# Designing a minibinder for a Lachnospiraceae cofactor biosynthesis domain

The target is a dinitrogenase iron-molybdenum cofactor biosynthesis domain-containing protein from Lachnospiraceae.

Target sequence, possibly one domain of the protein: MIIAVTYDPDNKEVFQHFEETRFFKLYNIEKNVIIDSSVASTDGQGHCALAGILRRIGVNAVICGDIEDNALVTLAQLGIRVFDGVYGSCDEAAEQFAKGNLDCCESTANCDMEEARLA

The site spans a beta sheet and a neighboring helix. The target's strands supply Phe24, Leu26 and the stretch from Asp36 to Ser41, while its helix supplies Ile53, Leu54, Arg56 and Ile57.

Starting binder, 68 residues long: PPPPGEGEMSLSEMLAAVDIVDRLEREGRLTAEALSEDERRLIREAARFASFFNERYRRRILLLAAQQ

Here is the predicted structure of the unmutated complex.
């Protein structure tokens, strides 16, 4: 499965403002293991265009920090799961996702309050 | 220092590779002979990132790259 994490190239951490991200780090995850990763640039595309591109290449989930409701709905309508409110290293966030340790914000009230698990 | 890309490709370039595959399938010409020189270069780059495409596009991109 393919996931995309909003990526800050300066510190390799999850970029906090989904709509402004200049990069995603893509991870190929098989059997709970990251088998490949690469950085892709957004070329400054808006969130509607980005969601469509992610859908067409086959991204199944997005990990990000803050995300506006419109972008969240757009991704969800395309069948892309969103894990928002994530902080810290992109590689660590992707590892936690691969282990099934990230909570999707659309599923519980504690989605944006689980900072200790990622810090 | 600038972040190390492990071989960067833009999302627009990934989409362009997907669009090429779709065009060639629509034309019934899924072969590298149907590609321009610029498209051949793009497909070679996309093949280096094949693991980040869905199965359908990954297979076709790798096929087109192997014919070069």
């Amino acid at each position: 499965m393919i996931i995309a994490v909003t990526y800050d190239p300066d510190n390799k951490e999850v970029f906090q403002h989904f709509e402004e991200t200049r990069f995603f780090k893509l991870y190929n995850i098989e059997k709970n293991v990251i088998i490949d990763s690469s950085v892709a640039s957004t070329d400054g595309q808006g969130h509607c265009a980005l969601a469509g591109i992610l859908r067409r290449i086959g991204v199944n989930a997005v990990i990000c920090g803050d995300i506006e409701d419109n972008a969240l709905v757009t991704l969800a309508q395309l069948g892309i799961r969103v894990f928002d409110g994530v902080y810290g290293s992109c590689d660590e966030a992707a590892e936690q996702f691969a282990k099934g340790n990230l909570d999707c914000c659309e599923s519980t009230a504690n989605c944006d309050m689980e900072e200790a698990r990622l810090a | 220092p600038p972040p190390p890309g492990e071989g960067e490709m833009s999302l627009s370039e990934m989409l362009a590779a997907v669009d090429i595959v779709d065009r060639l399938e629509r034309e019934g010409r899924l072969t590298a002979e149907a590609l321009s020189e610029d498209e051949r270069r793009l497909i070679r780059e996309a093949a280096r990132f094949a693991s980040f495409f869905n199965e359908r596009y990954r297979r076709r991109i790798l096929l087109l790259a192997a014919q070069q």

All structures and binding outcomes described here come from computation, not measurement. Each mutant is made from the running best and compared with it, and every mutation is in the binder.

## The loops and the start of helix 1

What happens when E8I, S51R and N54D are made together?

Result: The mutant ranks about the same, so the starting design remains the running best. All three positions lie in binder loops. Ile8 rests against target Val39 and Ala40, and Arg51 turns a hydrogen bond with target Asp36 into a salt bridge. Asp54 keeps the backbone bond to target Ile57, while binder Gly7 loses its bond to target Ser38.

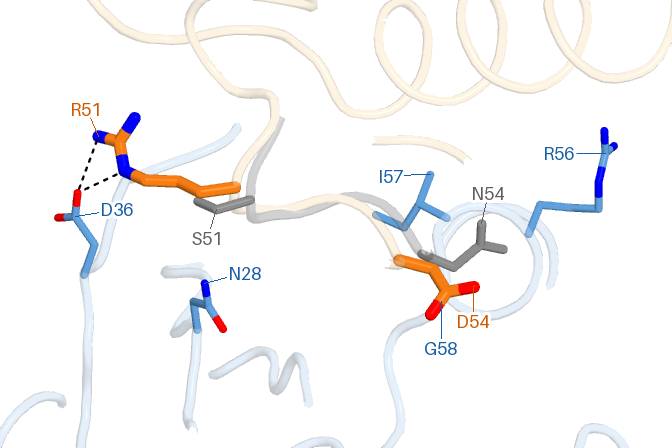
S51R and N54D near target Asn28, Asp36 and Ile57, with old side chains in gray, new ones in orange and target residues in blue. Throughout, dashed lines are the polar contacts of just the one model drawn; the text goes by what most predictions agree on, which may be fewer bonds.

How does L11Y, in helix 1, affect the design?

Result: Computed binding goes down sharply. Binder Leu11 nestles among target Phe24, Ala40, Thr42, Ile53 and Leu54, and its backbone bonds to that of target Ser41. With tyrosine, the binder cannot be placed reliably. The larger ring and its hydroxyl probably do not fit this mostly nonpolar pocket.

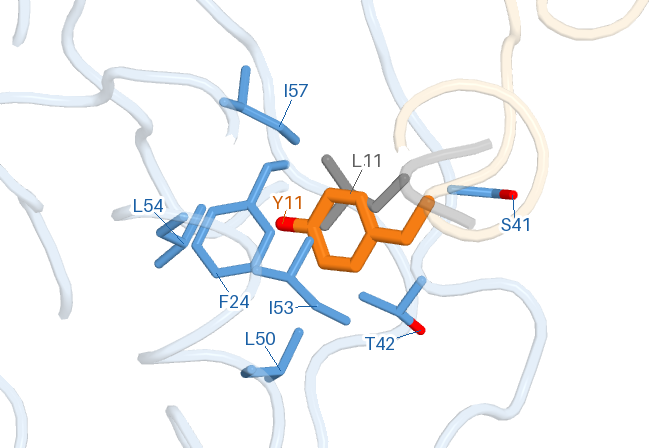
L11Y with target Phe24, Ile53 and Leu54.

What does F52S do in the loop after helix 2?

Result: It ranks lower. Binder Phe52 lies across target Leu26, Tyr27 and Asp36 through Ser38, whereas serine offers only a hydrogen bond to Ser38. Binder Phe53 also loses touch with target Ile57. A small polar group seems a poor substitute for a ring that covers the sheet.

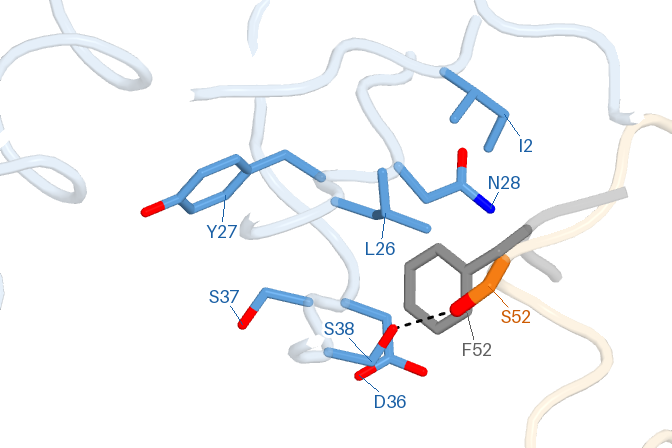
F52S with target Leu26, Tyr27 and Ser38.

How does the combination of E6M, S12D and F52L fare?

Result: Computed binding goes down. Met6 gives up the loop's hydrogen bond to target Ser37, and Asp12, in helix 1, trades bonds to target Asp43 and Gln45 for simple contact with Gln45. Leu52 reaches only target Leu26 and Ser38, and binder Phe53 and Asn54 both let go of target Ile57. Any of the mutations could contribute to the decline.

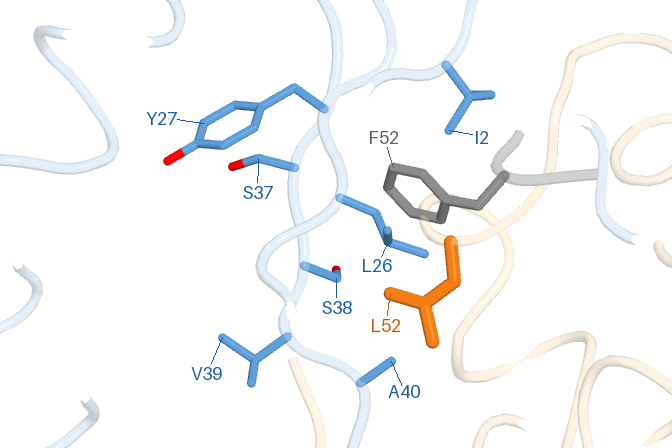
F52L with target Leu26, Ser37 and Ser38.

What follows from F53Y, one step along the same loop?

Result: This mutant ranks higher and becomes the running best. Both rings lean on target Ile57, and the added hydroxyl gains no hydrogen bond to the target. Elsewhere, binder Gly7 loses its bond to target Ser38. The contacts do not explain the improvement.

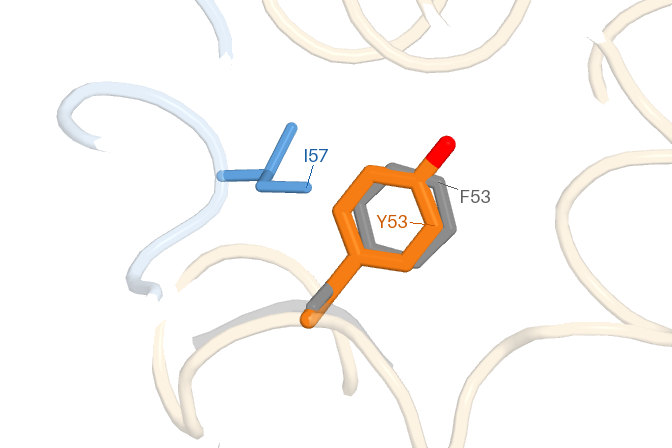
F53Y beside target Ile57.

## The helices and the loop after helix 2

What is the effect of D19N in helix 1?

Result: Computed binding holds about steady, and Asp19 is kept. Its salt bridge with target Arg56 becomes a hydrogen bond in the mutant. The charge may be dispensable because binder Asp22 also pairs with that arginine.

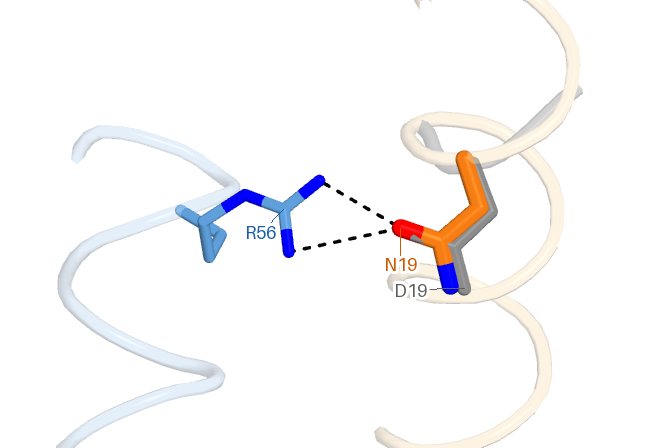
D19N beside target Arg56.

Where does L15Q, a turn earlier in the helix, rank?

Result: It comes out roughly level and is not adopted. Binder Leu15 touches target Ile53 and Arg56, while glutamine keeps only Ile53. Nearby, target Ile57 loses packing from binder Val18 and gains it from binder Asn54. Glutamine's methylene groups may supply enough nonpolar surface here.

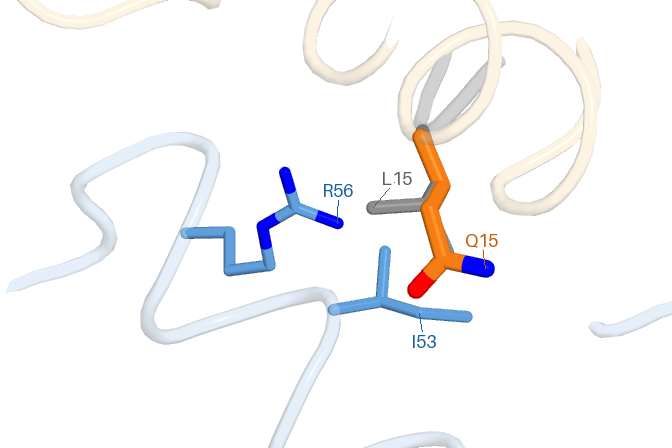
L15Q with target Ile53 and Arg56.

What do P4N, E45R and F49Y do together?

Result: Computed binding goes up, and all three are carried forward. Neither position 4, in the opening loop, nor position 45, in helix 2, has a lasting target contact before or after. Tyr49, also in helix 2, keeps the ring against target Ser38 and adds a hydrogen bond to the backbone of target Val39. That bond is a plausible cause, although no mutant isolates it.

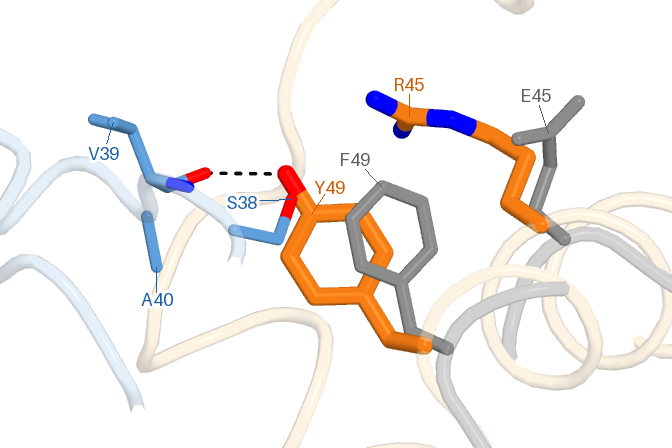
F49Y and E45R with target Ser38, Val39 and Ala40.

How does the design respond to the loop mutation N54A?

Result: Its rank hardly moves, so Asn54 stays. Alanine preserves the hydrogen bond to target Ile57. Because this bond joins backbone to backbone, it probably asks little of the side chain.

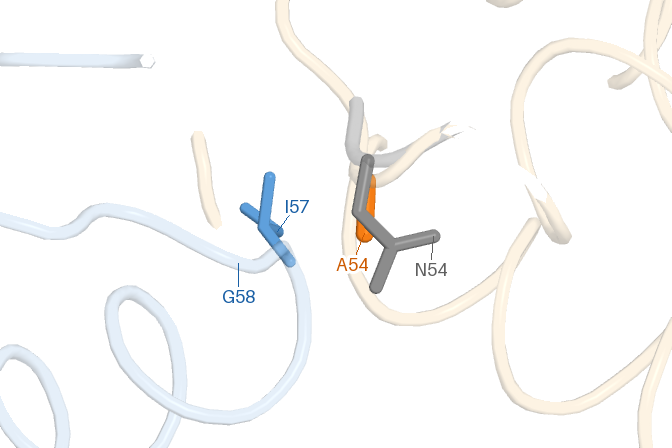
N54A with target Ile57 and Gly58.

What comes of S12R, near the start of helix 1?

Result: Computed binding is essentially unchanged, and Ser12 remains. Serine hydrogen-bonds to target Gln45, while arginine only grazes target Asp43, Gln45 and Ile53. The serine's bond therefore appears to contribute little.

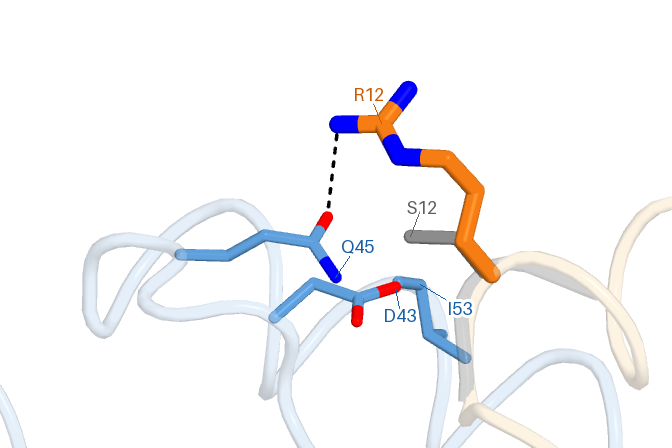
S12R with target Asp43, Gln45 and Ile53.

What happens with V18A, farther along helix 1?

Result: The mutant ranks higher and takes over as the running best. In this background, valine and alanine alike only brush target Arg56. The gains appear elsewhere, as binder Tyr49 hydrogen-bonds to target Ser38 and binder Tyr57, in helix 3, to target Arg56. A smaller side chain may let the neighboring helices settle differently against the target.

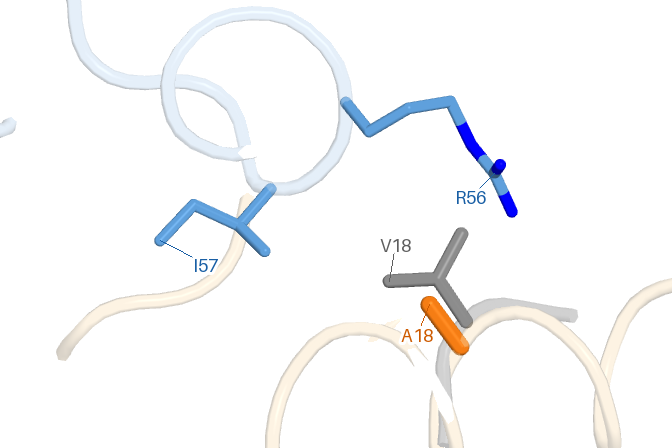
V18A with target Arg56 and Ile57.

## Along the target's strands

What does E8Y change in the opening loop?

Result: It ranks about the same and is set aside. Glutamate only skims the target, whereas tyrosine lies against target Phe23 and Val39. Binder Tyr49 meanwhile loses its bond to target Ser38. As with the mutant containing Ile8, extra packing brings no clear net gain.

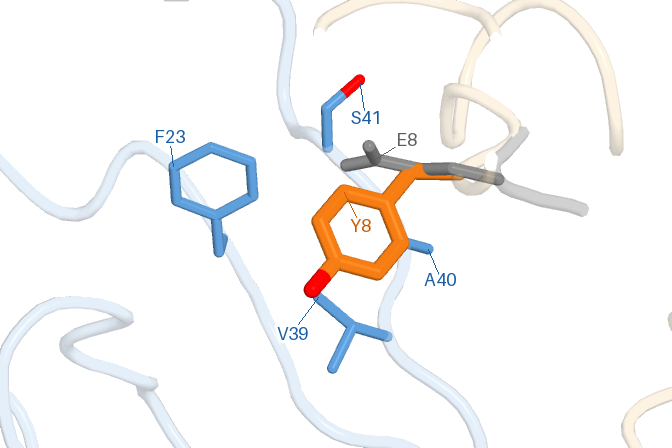
E8Y with target Phe23 and Val39.

And what of M9W, at the next position?

Result: Computed binding goes down. Tryptophan retains the backbone bond with target Ser41 and adds contact with target Ala40. However, binder Tyr49 loses its hydrogen bonds to target Ser38 and Val39, and binder Ser51 no longer packs against target Asp36. The bulky ring may disturb the fit along this strand.

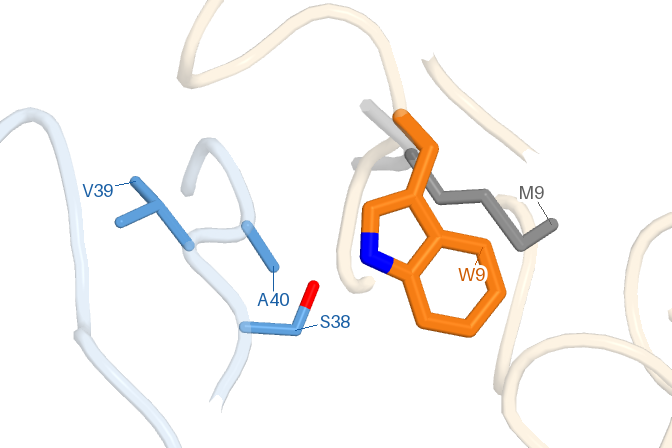
M9W with target Ser38, Val39 and Ala40.

How does F52I compare with the running best?

Result: It ranks far lower. Isoleucine still meets target Leu26, Ser37 and Ser38, but misses target Tyr27, Asn28 and Asp36, and binder Tyr49 loses its hydrogen bonds. Being hydrophobic is apparently not enough here, and the ring's flat shape and reach probably matter.

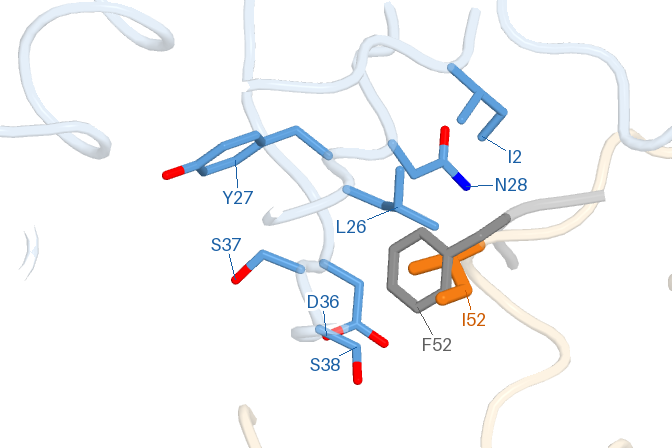
F52I with target Leu26, Tyr27, Asn28 and Asp36.

What does L11Y do in the present background?

Result: Once more, computed binding goes down steeply. Leucine sits against target Phe24, Ala40, Ile53 and Leu54, but the tyrosine mutant has no dependable placement. The repeat suggests a limit set by the pocket itself.

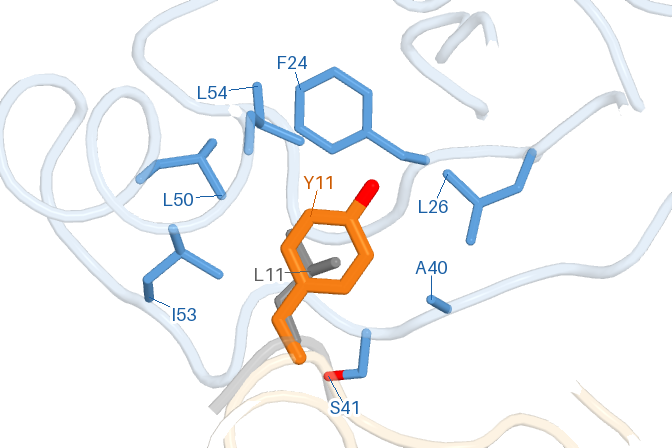
L11Y with target Phe24, Ala40, Ile53 and Leu54.

What is the outcome of P1E, P2N and M9I, all in the opening loop?

Result: The mutant ranks about level, leaving the running best in place. Binder positions 1 and 2 have little or no target contact either way. Like tryptophan, Ile9 keeps the backbone bond to target Ser41 and touches target Ala40, and binder Tyr49 again loses its hydrogen bonds. That loss alone is thus unlikely to explain M9W, which leaves bulk as the better guess.

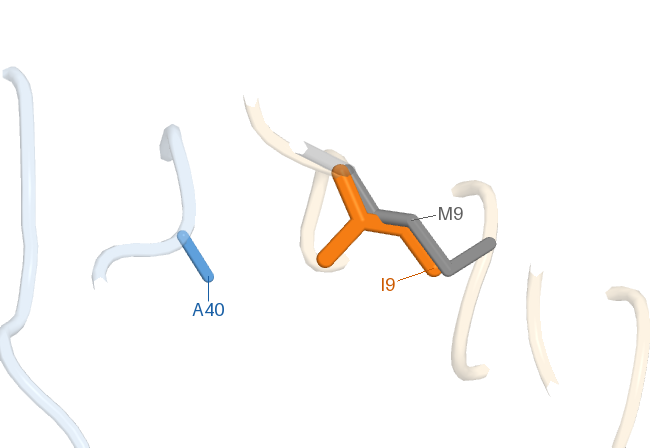
M9I beside target Ala40.

## Across the sheet and the target's helix

How do L11I, S51N and N54S perform as a set?

Result: Computed binding barely shifts, and none is kept. Ile11 holds on to target Phe24, Ile53 and the Ser41 backbone, exchanging target Ala40 and Leu54 for Thr42. Asn51 preserves the bonds to target Asn28 and Asp36, and Ser54 the backbone bond to target Ile57. The pocket seems to accept another aliphatic residue of leucine's size.

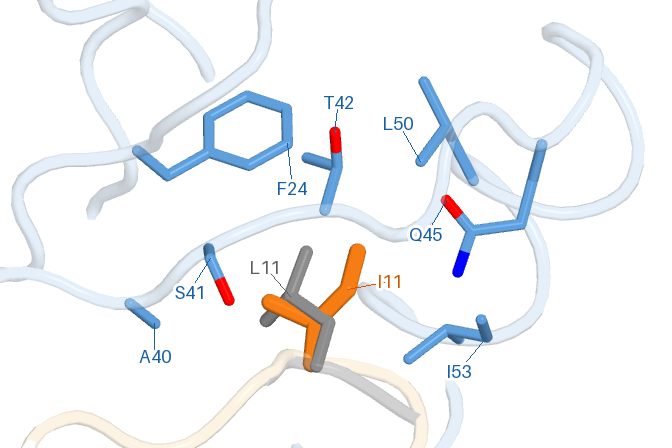
L11I with target Phe24, Thr42 and Ile53.

Where do D19Q, Y49F and F52E leave the design?

Result: It ranks much lower. No trustworthy arrangement emerges to replace the salt bridge from binder Asp19 to target Arg56 or the sheet contacts of binder Tyr49 and Phe52. Given the other mutants at position 52, placing a charge by target Leu26 is the likeliest cause, but the mutations cannot be separated.

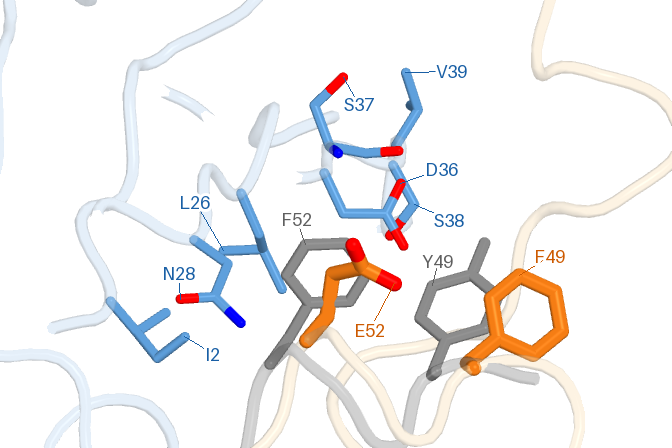
F52E and Y49F with target Leu26, Asp36, Ser38 and Val39.

What does A18G do in helix 1?

Result: Computed binding stays much the same, and Ala18 is retained. Glycine drops alanine's faint contact with target Arg56, while binder Asn54 gains a hydrogen bond to that residue's backbone. This fits the idea that position 18 mainly needs to leave room.

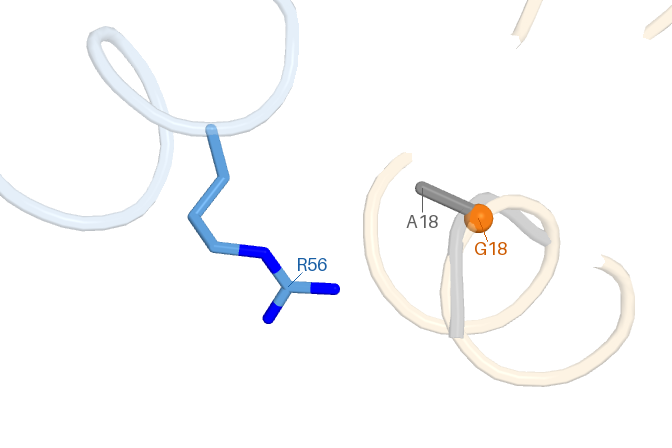
A18G near target Arg56.

## The whole interface

The best design overall carries P4N, V18A, E45R, F49Y and F53Y. It ranks far higher than the start, and its interface is predicted with confidence.

Its sequence: PPPNGEGEMSLSEMLAAADIVDRLEREGRLTAEALSEDERRLIRRAARYASFYNERYRRRILLLAAQQ

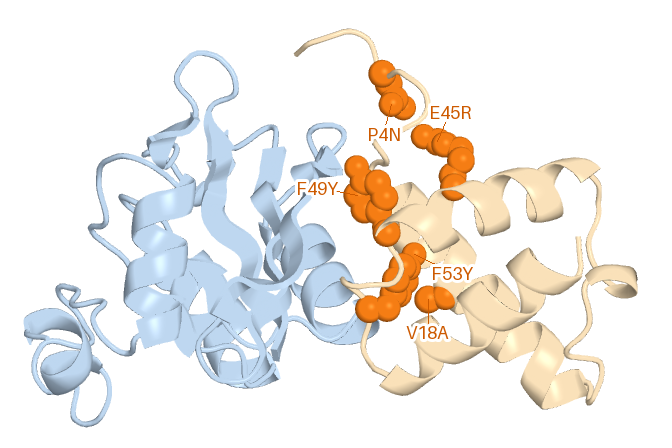
The final complex, with the target in pale blue, the binder in pale orange and side chains that differ from the start as orange spheres.

The predictions favor a binder anchored at positions 11 and 52. Position 11 suits a leucine-sized aliphatic side chain between target Phe24 and Ile53, and position 52 suits phenylalanine spread across the sheet at target Leu26. Backbone bonds to target Ser41 and Ile57 frame these anchors, and acidic side chains at binder positions 19 and 22 face target Arg56, though asparagine also serves at 19.

Around them, the predictions favor tyrosine at binder position 53, a small residue at 18 and, less certainly, tyrosine at 49. Binder positions 8, 12, 15, 51 and 54 tolerate some change. The substitutions to avoid are tyrosine at 11, tryptophan at 9, and small, aliphatic or acidic replacements for the ring at 52.